The target is a CYTH domain-containing protein from Bacillaceae: MDILQFSNEELSIELILDGYHKEKGFSADADLTIRLKTSTLNFYCHSGPYYVRASSLRRFHKELVKLTGTGWLNRKTTASFSDDSGELMLTFSEIDENYAVEIELTQHLHEQRYTATHALSLECVKDCKEQIGTFLQVMK

The starting design is a 63-residue minibinder: MSDLALFENLETTVTATFRHRGKLRTVTAIRVGDDVTATGPAAPSRLRDDGAYEFDLNKPPPQ

The site is built largely from two target strands. Binder strand 1 pairs with target R113, T115 and T117, and binder strand 4 with target N42, Y44 and H46. Binder V14, V27, A29 and Y53 gather around a hydrophobic patch formed by target L41 and F43, while the binder's C-terminal loop runs past target G48, H110 and Q112. All structures and effects on binding are computed, not measured. Each design is made from and compared with the template, the best sequence up to that point.

The first design carries L10->F, which is predicted to strengthen binding. The leucine, in the loop before strand 1, has no stable partner, whereas phenylalanine rests against target A100, H118 and A119. Its broad ring probably covers surface that leucine cannot. The mutation enters the template.

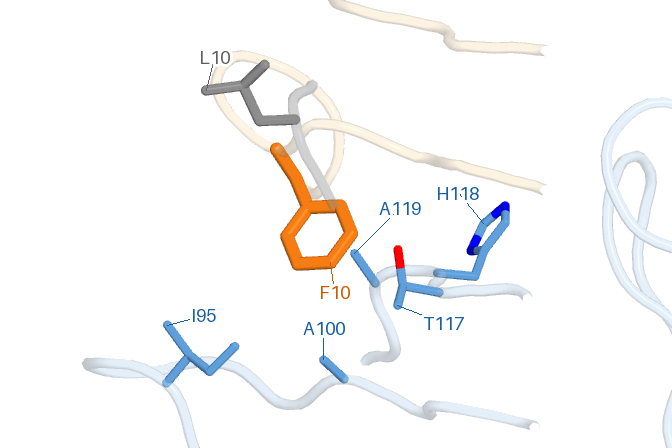
L10->F, with the old side chain in gray, the new one in orange, and target I95, A100, T117, H118 and A119 in blue. Throughout, dashed lines are the polar contacts of just the one model drawn; only those that persist from model to model count as bonds in the text.

At the same position, F10->W is expected to reduce affinity. Tryptophan keeps target A100 and A119 and reaches I95, but gives up H118, and binder F18 parts from target Q112. The larger ring seems to fit less well, so F10 stays.

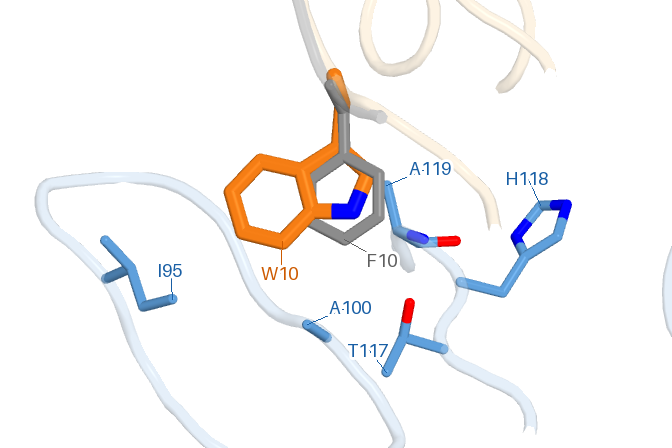
F10->W beside target I95, A100, H118 and A119.

A38->L, in strand 3, is computed to be favorable. Alanine makes no consistent contact, but leucine reaches target F43 and plausibly helps bury its ring. The gain comes although binder N58 loses its hydrogen bond to target H110. The template now carries F10 and L38.

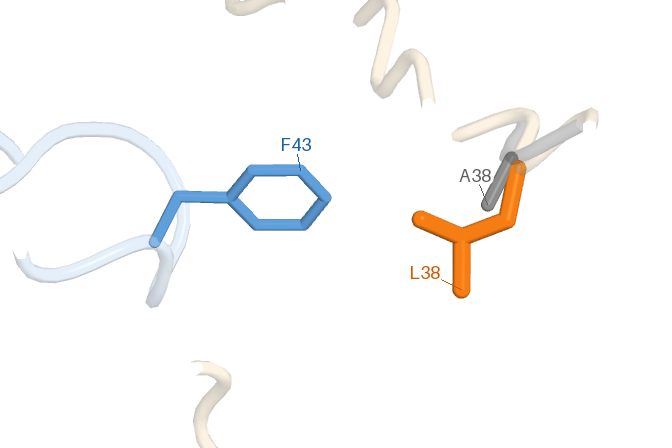
A38->L with target F43.

In strand 4, Y53->I is predicted to destabilize the complex. Like tyrosine, isoleucine pairs through its backbone with target N42 and Y44 and lies against F43, so the contacts do not explain the difference. Tyrosine is retained.

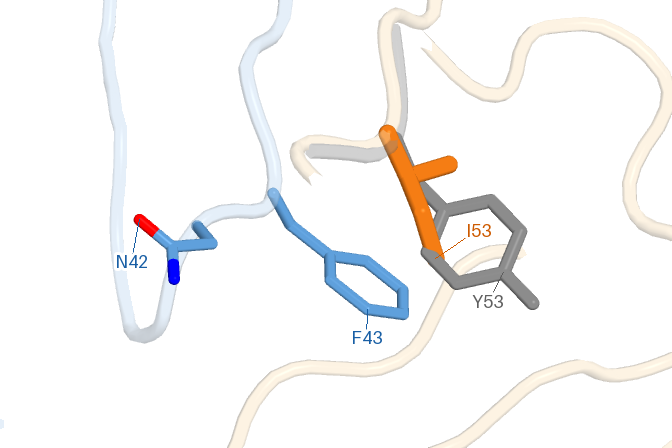
Y53->I near target N42 and F43.

Y53->K is predicted to weaken binding. The strand pairing and the contact with target F43 persist. A flexible, charged side chain may be a poorer neighbor for F43 than tyrosine is. The template is unchanged.

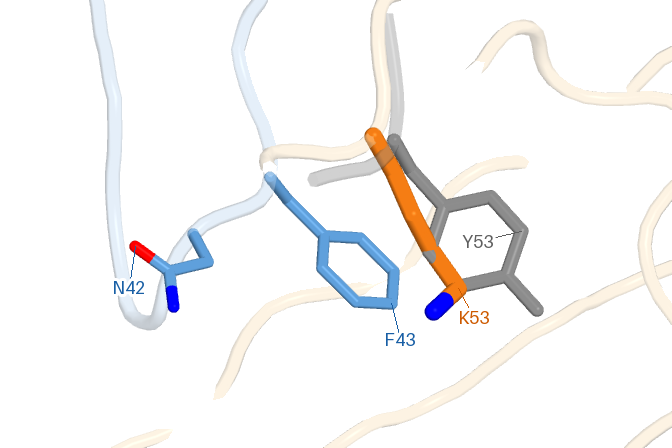
Y53->K near target N42 and F43.

The pair V14->N + R31->N is computed to be strongly unfavorable. In the template, binder V14 nestles among target T40, L41, F43, Y114 and A116, while binder R31 forms a salt bridge with target E10. The variant cannot be placed reliably on the target, so its contacts are unknown. A polar amide in the hydrophobic center and the loss of a charge pair could both be costly. Neither mutation is kept.

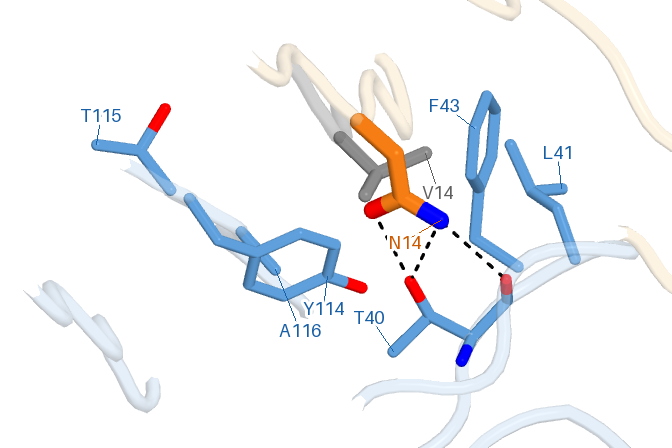
V14->N among target T40, L41, F43, Y114 and A116.

With Y53->L, predicted affinity is essentially unchanged. Leucine preserves the backbone bonds to target N42 and Y44 and the contact with F43. An aromatic ring thus appears dispensable, and the contrast with isoleucine suggests that shape matters as well as hydrophobicity. The template keeps Y53.

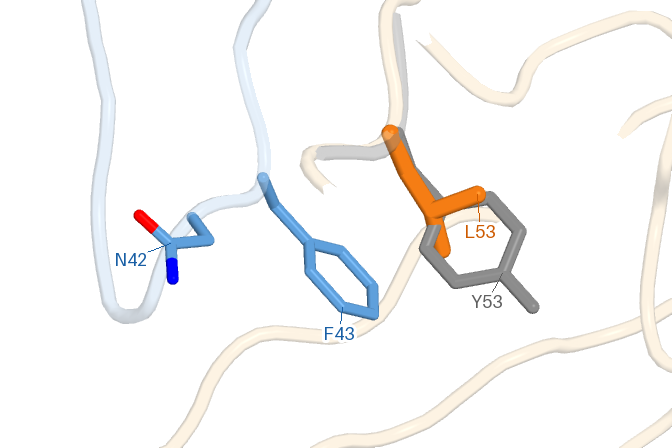
Y53->L near target N42 and F43.

Y53->R is predicted to weaken binding. Arginine holds the same target partners, but binder E54 shifts from target H46 to Y44. Taken with lysine, the result suggests that positive charge is poorly suited to this position beside target F43. The mutation is set aside.

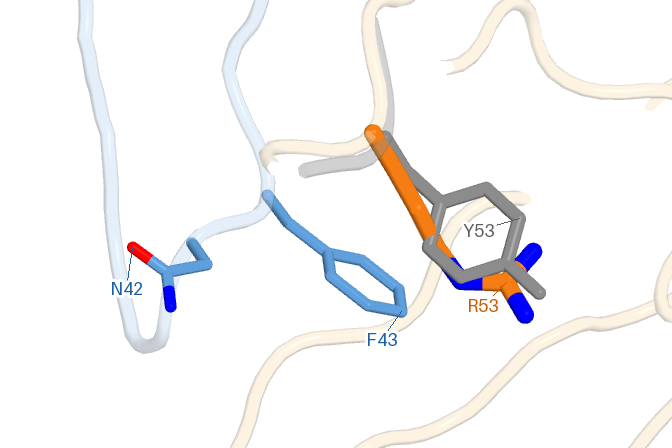
Y53->R near target N42 and F43.

In the N-terminal loop, F7->W is computed to be neutral. Phenylalanine touches target A119; tryptophan adds I95 and N98, with a hydrogen bond to the latter. Added contacts need not improve a design, and F7 remains.

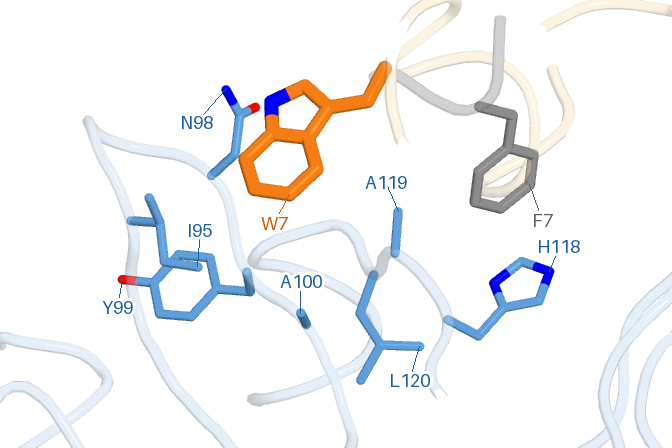
F7->W with target I95, N98, A119 and their neighbors.

I30->F, in strand 2, is expected to reduce affinity. Either residue only grazes target L41, so the interface offers no clear cause. The β-branched isoleucine may support the binder's own strand better, and it is retained.

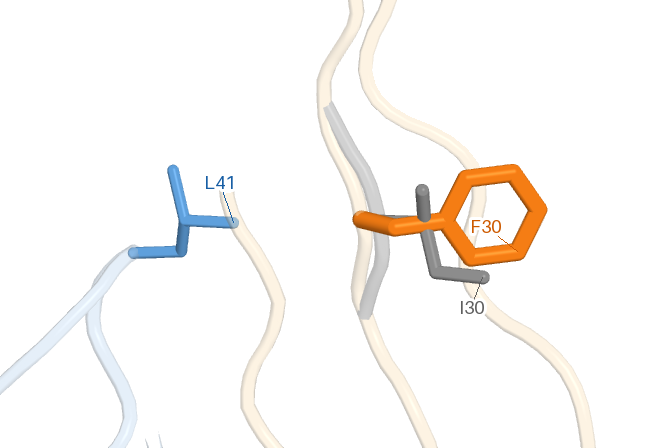
I30->F with target L41.

Together, T12->V + L57->I are predicted to destabilize the complex. Valine keeps threonine's contacts with target L41 and H118. Isoleucine preserves the hydrogen bonds to target H46 and Q112 but exchanges C45 for T106 and R113. Branching nearer the backbone may seat this loop residue less well, but the two effects cannot be separated. Both mutations are dropped.

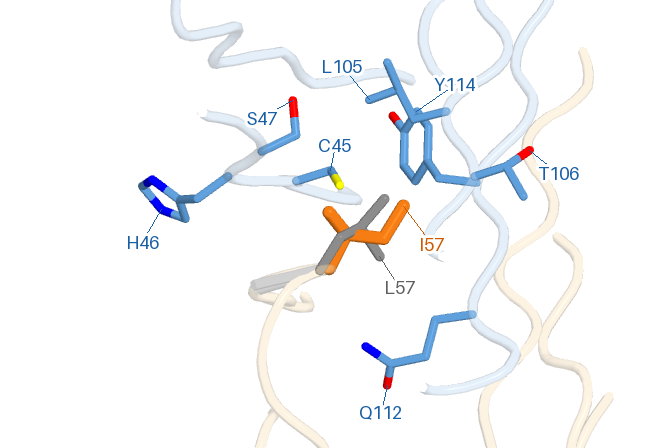
L57->I among target C45, H46, S47, L105, T106 and Q112.

S45->L + E54->R is expected to enhance affinity greatly. The loop serine has no regular partner, whereas leucine joins the cluster on target F43. In strand 4, glutamate's hydrogen bond and packing with target H46 give way to an arginine that only brushes Y44. Elsewhere, binder T13 adds hydrogen bonds to target T117 and binder F18 meets target Q112. Further burial of F43 is an attractive explanation, but neither mutation is tested alone. Both join the template.

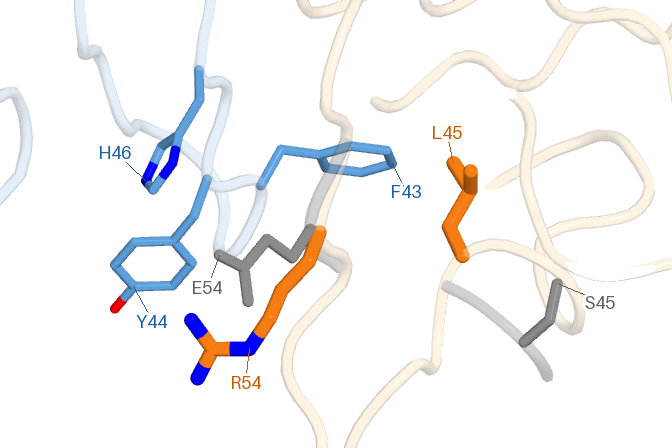
S45->L + E54->R with target F43, Y44 and H46.

D56->A, at the end of strand 4, is predicted to weaken binding sharply. The backbone of aspartate hydrogen-bonds to target Q112, while alanine sits only loosely by H46 and Q112. Binder F18 and F55 also lose Q112. Since the lost bond belongs to the backbone, the aspartate side chain may act indirectly, by holding this segment in shape. D56 stays.

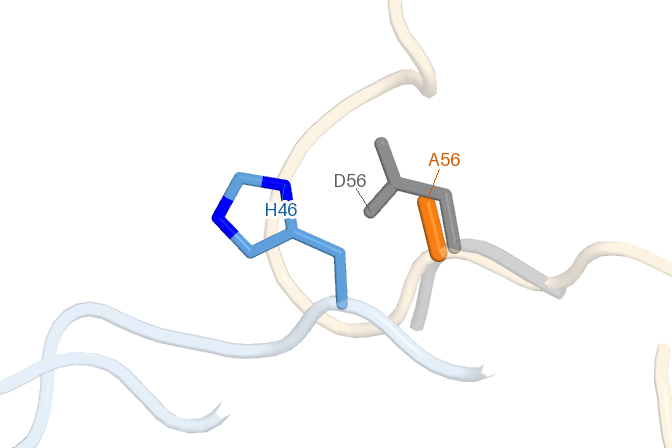
D56->A beside target H46.

The loop mutation K59->R is expected to leave affinity about level. Lysine skims target Q112, and arginine skims both H110 and Q112. Either basic side chain seems acceptable at this peripheral position, and the template keeps lysine.

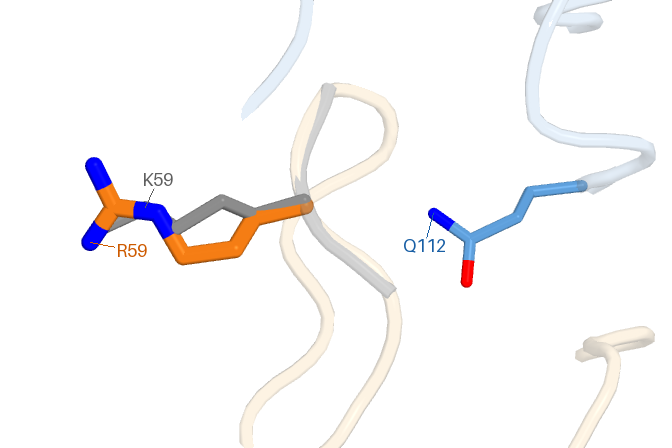
K59->R beside target Q112.

T15->Y + D56->H is computed to be highly unfavorable. Tyrosine maintains the strand pairing with target T115 and adds packing against it. Histidine makes only glancing contact with target H46 and Q112, and the backbone bonds from binder residues 56 and 57 to Q112 disappear. The resemblance to D56->A points toward the loss of aspartate, without clearing the tyrosine. Neither is adopted.

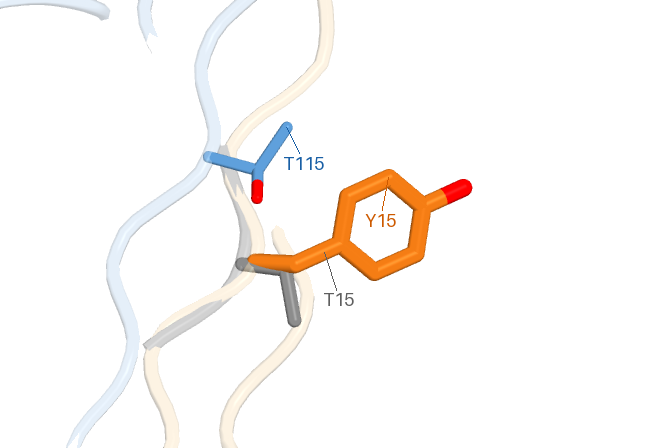
T15->Y beside target T115.

For T15->N + R31->Y, the predicted stability of the complex hardly changes. Asparagine keeps the backbone pairing with target T115. Tyrosine stays against target L41 and replaces the salt bridge to E10 with a hydrogen bond to N42. Binder T12 gains a bond to target H118, while binder V14, A29 and L45 lose hydrophobic packing. Gains and losses may cancel, and the template stands.

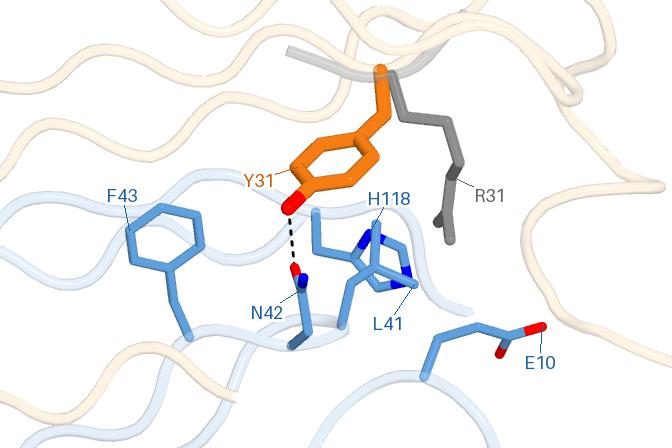
R31->Y with target E10, L41, N42, F43 and H118.

D3->F + P61->S, near opposite ends of the binder, is predicted to destabilize the complex severely. Aspartate has no lasting contact, and phenylalanine scarcely reaches target A100 and A119. Serine loses proline's slight touch on target Q112, and binder F18 and D56 lose their interactions there too. Removing a rigid proline may loosen the tail, but the phenylalanine could also contribute. Both are discarded.

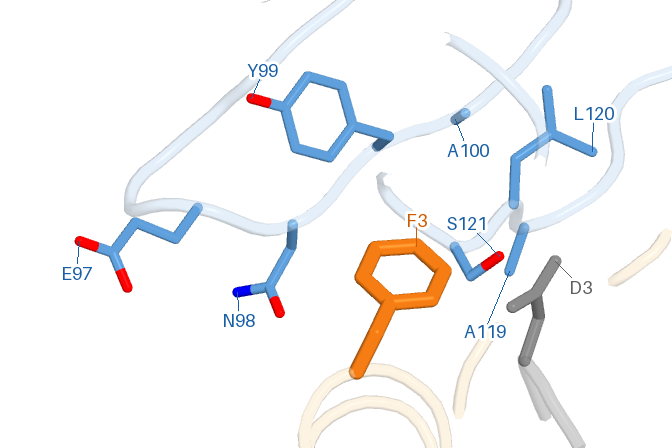
D3->F near target A100, A119 and their neighbors, with the old binder laid onto the new pose.

E11->F + D56->I is expected to reduce affinity greatly. In the template, binder E11 lies at the fringe of target T117, and the backbone of binder D56 bonds to target Q112. No dependable arrangement of the variant complex emerges. The outcome agrees with the other replacements of D56, though an effect of E11->F is not excluded. The template is retained.

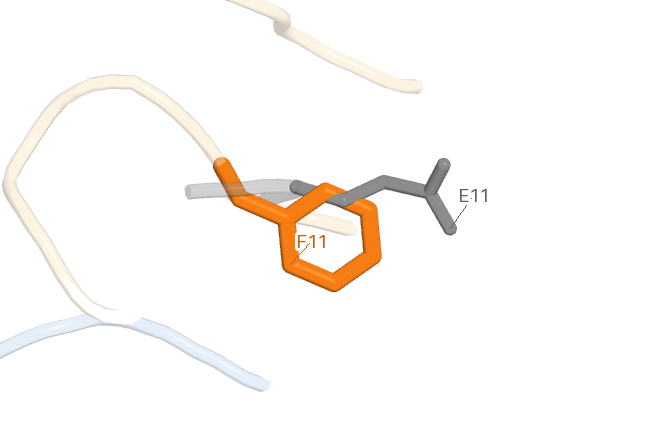
E11->F, with no target residue close enough to draw.

N58->D + P60->E is computed to be very unfavorable. Binder N58 hydrogen-bonds with target G48, Q107 and H110, and binder P60 rests on H110. Aspartate trades that network for a salt bridge with target R35, and glutamate finds no lasting partner. The charge pair apparently cannot make up for the loop's lost anchoring, although the share of each mutation is unknown. Neither is carried forward.

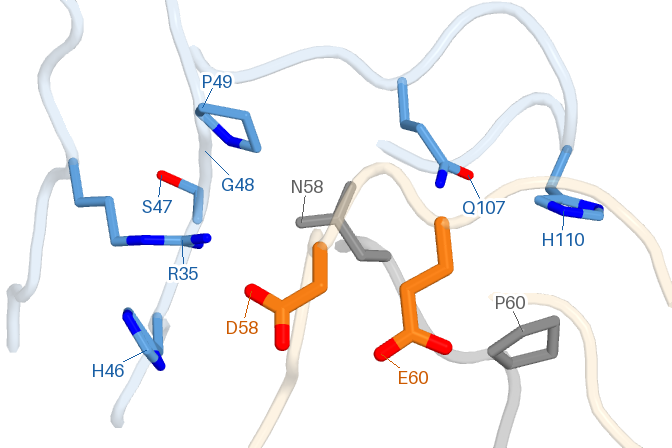
N58->D + P60->E with target R35, G48, Q107 and H110.

The best design overall carries L10->F + A38->L + S45->L + E54->R and is predicted to bind far more strongly than the start: MSDLALFENFETTVTATFRHRGKLRTVTAIRVGDDVTLTGPAAPLRLRDDGAYRFDLNKPPPQ

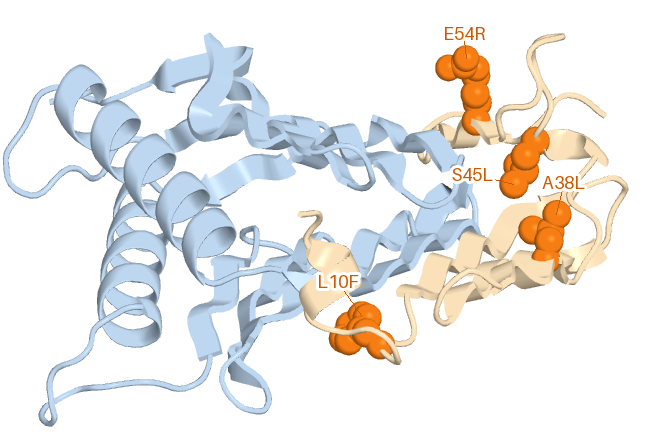
The final complex, with the target in pale blue, the binder in pale orange, and side chains that differ from the start as orange spheres.

The predictions favor a binder that pairs with both target strands, through the backbones of binder residues 13, 15 and 17 on one side and 53, 55 and 57 on the other. Around target L41 and F43 they favor hydrophobic side chains: binder V14, V27, A29 and L38, with L45 supported only in combination with R54. Binder position 53 accepts tyrosine or leucine, and position 10 prefers phenylalanine to leucine or tryptophan. Positions 7 and 59 tolerate conservative exchanges.

The predictions disfavor isoleucine or positive charge at binder position 53, phenylalanine at 30, and every design lacking D56. On the less direct evidence of paired mutations, they also favor keeping binder position 14 nonpolar and preserving L57, N58, P60 and P61, which lay the binder's C-terminal loop along target H46, G48, H110 and Q112.